A loop phenylalanine marked the binding site on the target, riboflavin kinase from Candidatus Uhrbacteria, with the starting binder touching both the residue and its neighbours. Every structure and outcome here was computed, and nothing about binding was measured.

Target sequence: MKISGIVQKGQQRARDFGYPTANIHLDSYNKEPGTYAAHATVFGSTYPAAAYISKRHGAWMCEVHLFDVEMNLYGAEMTVDLLSHVSPIDPFESRQQMQKKIHKDMRDVRFFHNP

Starting binder, a 66-residue minibinder: SEEEVEELYKKARSQAKSLEEAKKAFEELEKYVEENYGDSEFARMMLYLIFWTAVYLELKLEKEAQ

The two are predicted to dock like this:
């Protein structure tokens, strides 16, 4: 499934875990939310990526982390191809549980790209 | 204390009876964390934890309404 949008300024909530993200608003979404292995295309190049699909205040959002890329993507047009659903949205009891899931999901996405 | 904030989070998470009550409780806790812990690592981590739980609750309650 492919989605496209202009990268928005975001809160960069995952940056403290080492996963800065590019945020794209979605007009609609009808598949499973959560973490996906993905390909992201920006500036004419395609990169392995992790995509986090969530809904807040009735609005769908895609937060995309491009592996091993350090560049400012704000305002760029990006196309995200969702390849495989890796993990659902889960509740957390603690900060420690949240950290473990985020790192596990990123390891699983990296493994998808490089088995 | 940071422990008290974490306990307030757990109570807010478990005691909300509706999506509106959950959102209100989390908004109040977010404000308290911002005012008392600023832009610390603890504050950023707690705000992210609250964000994830709010996302989960919104999706869960929408499914139950269907």
């Amino acid at each position: 499934m492919k989605i496209s949008g202009i990268v928005q300024k975001g809160q960069q909530r995952a940056r403290d875990f080492g996963y800065p993200t590019a945020n794209i608003h979605l007009d609609s979404y009808n598949k499973e939310p959560g973490t996906y292995a993905a390909h992201a295309t920006v500036f004419g190049s395609t990169y392995p990526a992790a995509a986090y699909i969530s809904k807040r205040h009735g609005a769908w959002m895609c937060e995309v982390h491009l592996f091993d890329v350090e560049m400012n993507l704000y305002g760029a047009e990006m196309t995200v191809d969702l390849l495989s659903h890796v993990s659902p949205i889960d509740p957390f009891e603690s900060r420690q549980q949240m950290q473990k899931k985020i790192h596990k999901d990123m390891r699983d996405v990296r493994f998808f790209h490089n088995p | 204390s940071e422990e008290e904030v974490e306990e307030l989070y757990k109570k807010a998470r478990s005691q909300a009876k509706s999506l509106e009550e959950a959102k209100k409780a989390f908004e109040e806790l977010e404000k308290y964390v911002e005012e008392n812990y600023g832009d610390s690592e603890f504050a950023r981590m707690m705000l992210y934890l609250i964000f994830w739980t709010a996302v989960y609750l919104e999706l869960k309650l929408e499914k139950e309404a269907q």

Helix 3 of the binder made most of the contacts, while helix 1 reached target F92, E93 and R95. Each mutant was built from and compared with the template, the best design so far. Substitutions always refer to the binder, and target residues are marked as such.

The mutant E6→Q, L49→G, F51→V scored below the template. No reliable pose emerged. E6 had formed a salt bridge with target R95, L49 had nestled among target F92, S94, R95 and M98, and F51 had rested against target R13 and R56. Glycine probably left a cavity and loosened helix 3, though all three changes were suspect.

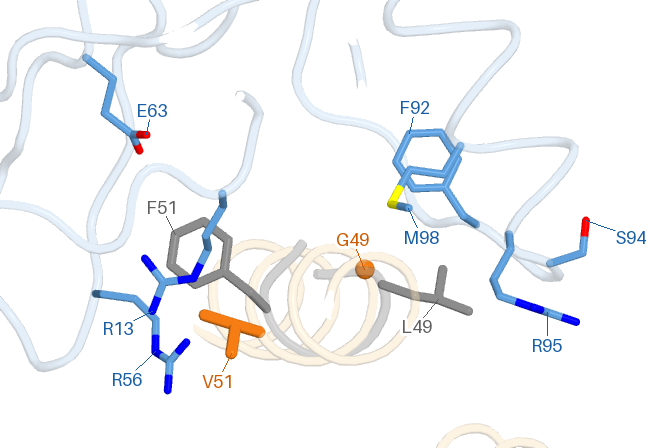
F51→V and L49→G laid onto the earlier pose near target R13, R56, F92 and M98, with old side chains gray, new ones orange and target residues blue. In every panel, a dashed line is a polar contact in that particular model; the discussion ignores those that don't recur across predictions.

With E6→Q and L49→H, the design was far inferior by the score, and its placement was uncertain. Glutamine again removed the charge facing target R95, while histidine put a polar ring where leucine had met target F92 and M98. Either could have been costly.

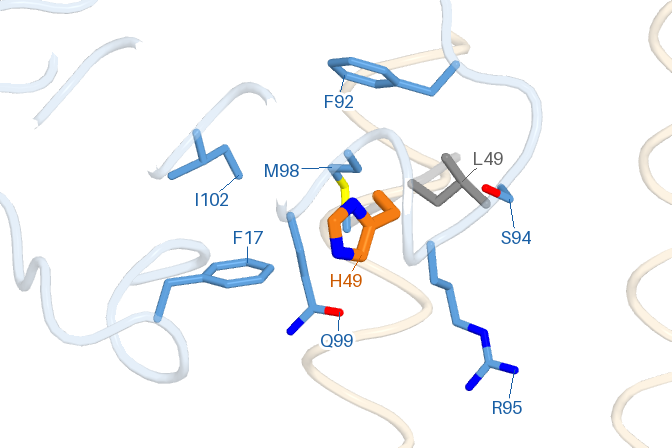
L49→H laid onto the earlier pose near target F92, R95 and M98.

Y9→Q, K10→E and K23→R together scored far below the template. The model could not settle on a pose. Y9 had hydrogen-bonded to the backbone of target F92 and leaned on target E93, whereas K10 and K23 had only grazed target E93 and H57, respectively. Losing tyrosine's reach seemed the likeliest cause.

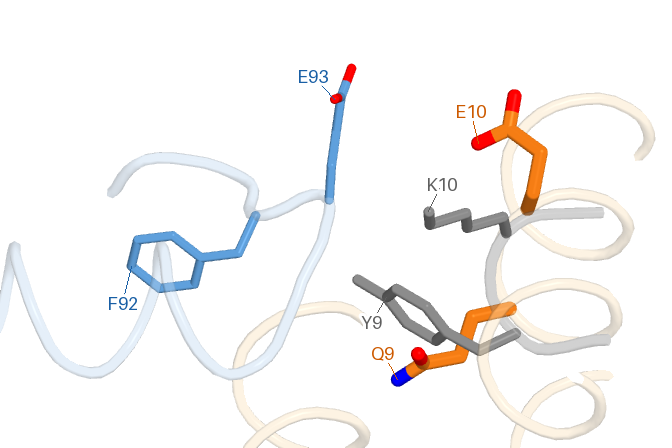
Y9→Q and K10→E laid onto the earlier pose beside target F92 and E93.

Pairing L49→Y with V55→E gave a far inferior score and no dependable complex. Tyrosine may have been too large for the leucine's niche. Glutamate brought a charge to where valine had touched target S54, R56 and I89.

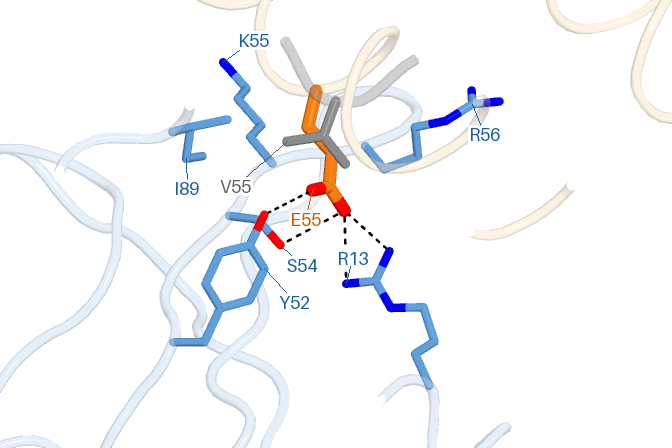
V55→E with target S54, R56 and I89.

The mutant Y9→L, Y56→M was inferior by the score. Its pose was unresolved. Leucine could not make the side-chain hydrogen bond to target F92, and flexible methionine replaced a flat ring that had covered target I89, D90 and P91.

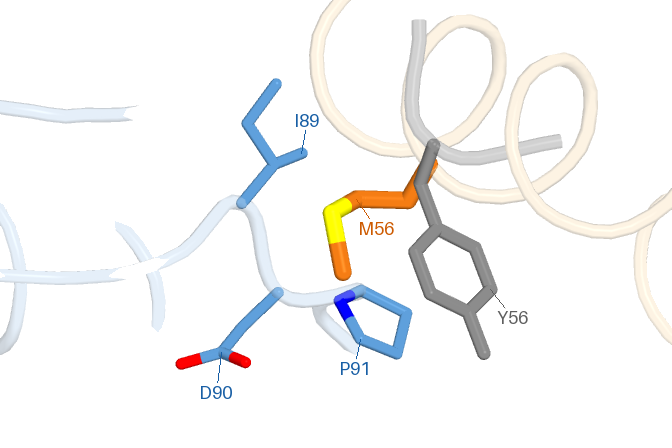
Y56→M laid onto the earlier pose beside target I89, D90 and P91.

F51→D with A54→L scored above the template and replaced it. Where phenylalanine had simply lain against target R13 and R56, aspartate formed salt bridges with both, a plausible source of the gain. L54 kept alanine's contact with target R56. Elsewhere, Y48 traded target A14 and I102 for a hydrogen bond to target D16, W52 gained one to the backbone of target D90, and L59 left target I89.

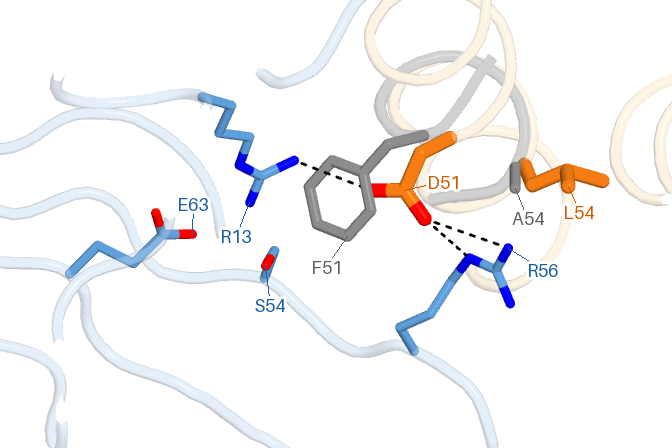
F51→D and A54→L with target R13 and R56.

R13→S and L54→W produced an inferior score. The binder's R13 had hydrogen-bonded to the backbone of target F92 and lain along target F92 and E93, but the short serine made no lasting contact. Tryptophan met target H57 instead of R56, and E62 lost its packing against target K55. Weaker anchoring of helix 1 may have contributed.

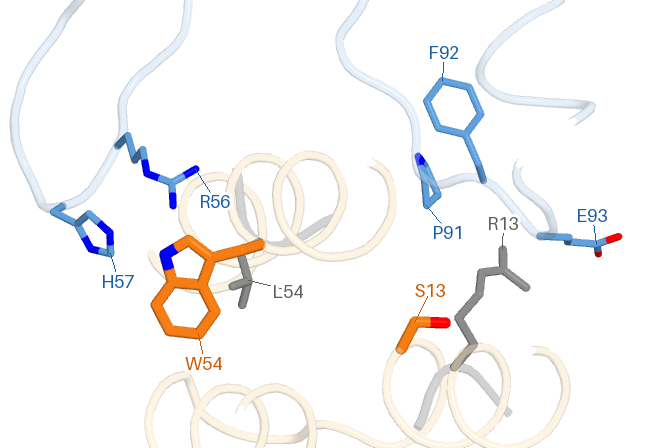
R13→S and L54→W with target R56, H57, F92 and E93.

The mutant M46→F, Y56→L fell far below the template in score, with no trustworthy pose. A rigid ring may have fitted poorly where methionine had lain against target R95, and leucine offered less surface than tyrosine to the target loop around P91.

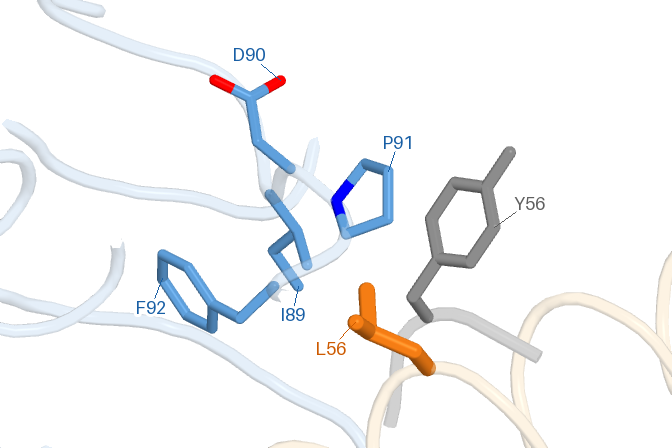
Y56→L with target I89, D90 and P91.

E34→K, M45→S and W52→F proved superior by the score and were carried forward. Position 34, on helix 2, had no stable target contact before or after. M45 had touched target F17 and R95, whereas serine hydrogen-bonded to that arginine. F52 gave up tryptophan's hydrogen bond to target D90, kept target Y52, F92 and I102, and added target M98, suggesting that this pocket suited a purely nonpolar ring. Y48 moved from target D16 back to A14 and I102, L59 regained target I89, and Y56 left target D90.

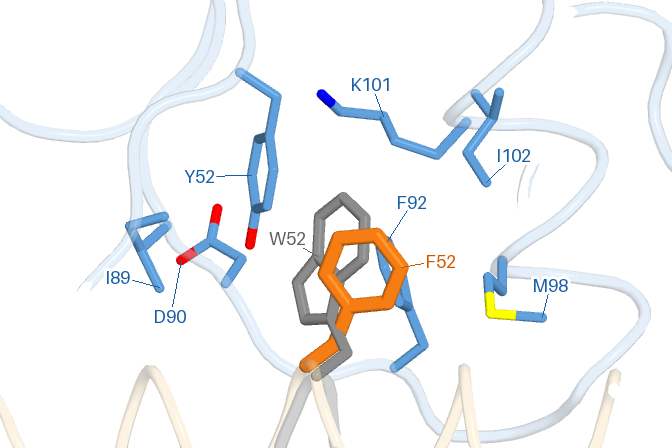
W52→F with target Y52, D90, F92, M98 and I102.

The combination Y9→K, M46→R, D51→N scored far below the template. It could not be placed with confidence. Besides losing Y9, it put a positive charge beside target R95 and neutralized the partner of target R13 and R56, both likely unfavorable on this arginine-rich surface.

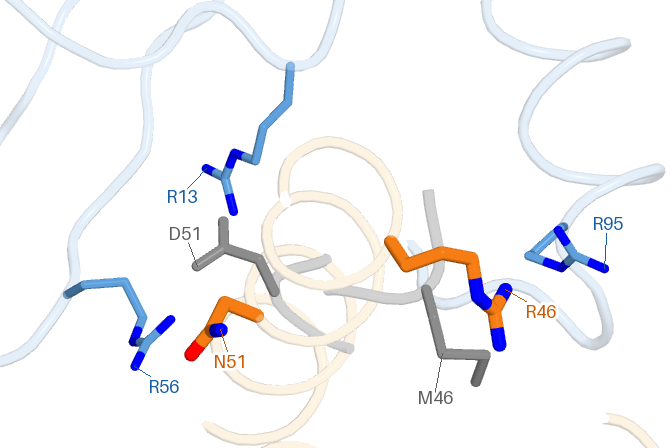
D51→N and M46→R laid onto the earlier pose near target R13, R56 and R95.

S45→Y, M46→F and F52→Y made a far inferior mutant by the score, and no clear pose was found. Large rings replaced two side chains that had met target R95, and a hydroxyl was added to the ring facing target F92, M98 and I102. Crowding was one possible explanation.

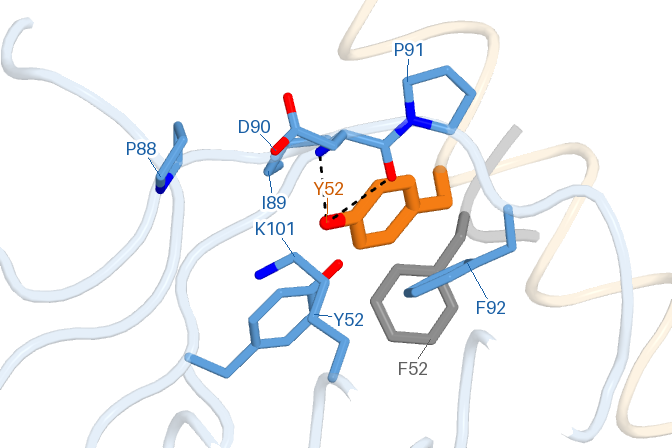
F52→Y with target Y52, D90 and F92.

The mutant F52→L, L54→K, L59→W scored about level with the template, which was kept. L52 held target Y52, F92 and M98 but not I102, and K54 lost leucine's contact with target R56. W59 stayed on target P33 and exchanged target I89 for W60, while Y56 regained target D90. Gains and losses may have cancelled.

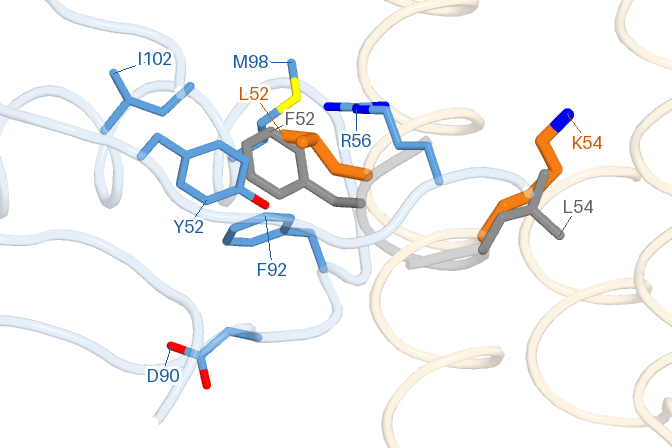
F52→L and L54→K with target Y52, R56, F92, M98 and I102.

After L49→E, E58→I and E62→D, the score was far inferior and the pose indeterminate. A charge now occupied the leucine's largely nonpolar position. Isoleucine could not reproduce the hydrogen bonds from E58 to the backbone of target H57 and G58, and aspartate shortened the side chain that had paired with target K55.

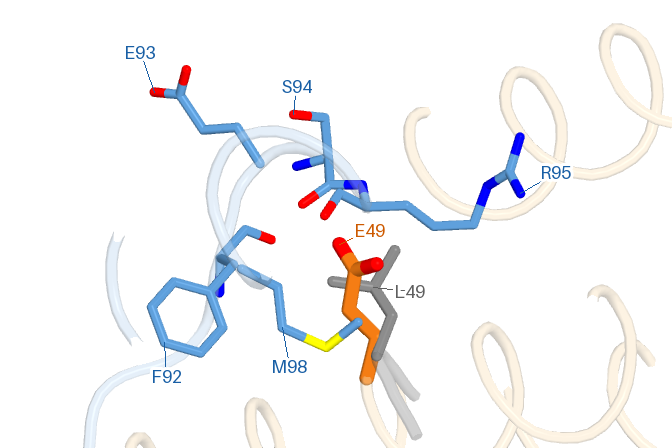
L49→E laid onto the earlier pose near target F92, R95 and M98.

V55→K with E58→Y left the score essentially unchanged, and the template stood. The new lysine hydrogen-bonded to target S54 but lost valine's contacts with target R56 and I89. Tyrosine stayed against target R56 without glutamate's backbone hydrogen bonds, so these appeared dispensable here. L54 lost target R56, and Y56 gained target D90.

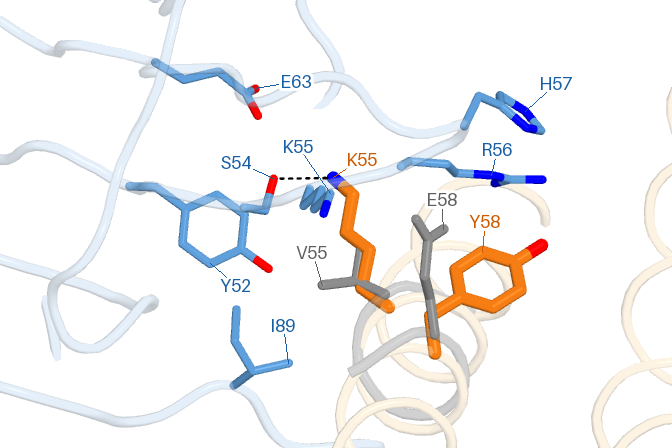
V55→K and E58→Y with target S54, R56, H57 and I89.

The mutant Y9→R, S45→A scored far below the template. The binder adopted a different pose, in which R9 formed a salt bridge with target E63 but sat near the like charge of target R56, and A45 touched that arginine. The former hydrogen bonds to target F92 and R95 had perhaps helped fix the orientation.

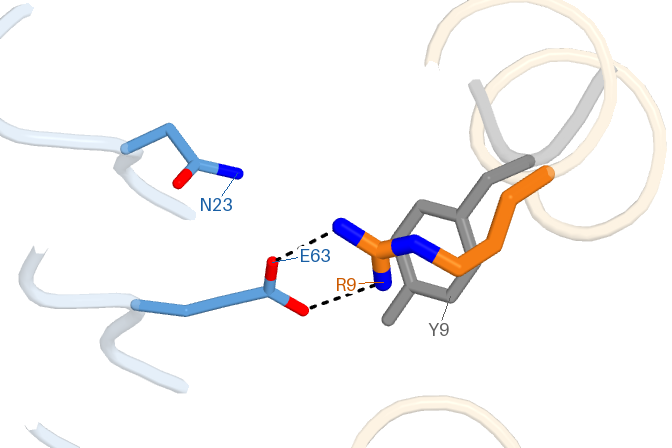
Y9→R with target N23 and E63, the old binder laid onto the new pose.

V5→I, A43→S and T53→A scored above the template and were adopted. Positions 5 and 43 made no persistent target contact in either form. A53 only brushed target P91, which threonine had pressed against, and Y9 lost its contact with target E93. The contacts did not explain the gain.

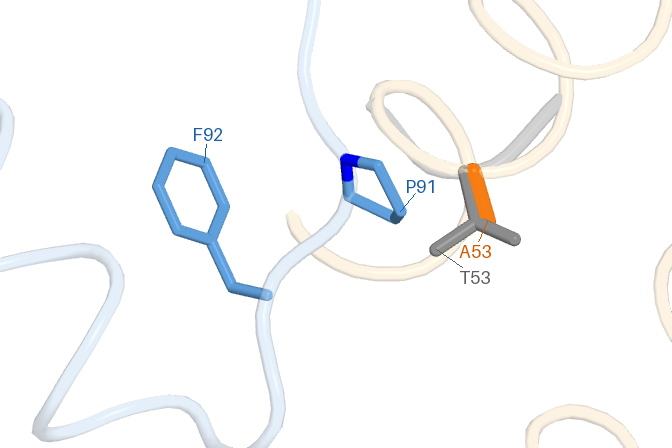
T53→A with target P91 and F92.

That mutant was the overall best, far superior to the start by the score and with a confidently predicted interface. It carried V5→I, E34→K, A43→S, M45→S, F51→D, W52→F, T53→A and A54→L.

Final binder: SEEEIEELYKKARSQAKSLEEAKKAFEELEKYVKENYGDSEFSRSMLYLIDFALVYLELKLEKEAQ

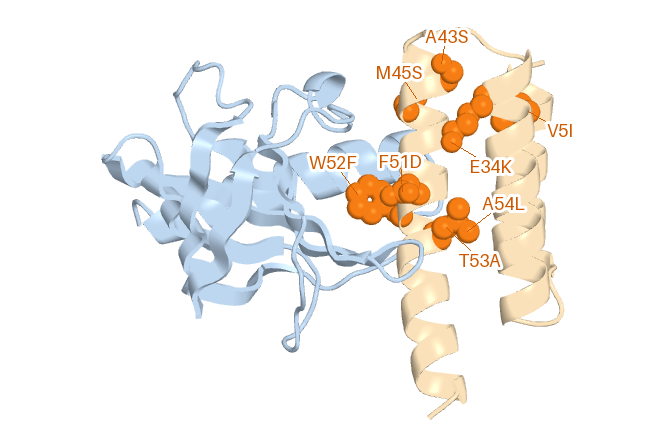
The whole final complex, with the target pale blue, the binder pale orange and side chains that differ from the start as orange spheres.

The predictions favored a core of binder Y48, L49 and F52 against the nonpolar patch of target F17, F92, M98 and I102, with Y56 covering target I89 and P91. On helix 1, they favored Y9 and R13, both long enough to hydrogen-bond to the backbone of target F92. Around this core they favored complementary charges: binder D51 for target R13 and R56, E6 for target R95, R44 for target D16, and E62 for target K55. Small, polar S45 and flexible M46 also suited target R95.

Every mutant that replaced Y9, M46, L49 or Y56 scored lower, so the predictions argued against shrinking, enlarging or charging L49, putting a ring or positive charge at 46, or removing either tyrosine. Binder positions 54, 55, 58 and 59 tolerated some changes, as did 52 with leucine. Because no substitution was tested alone, these preferences remained inferences from combinations.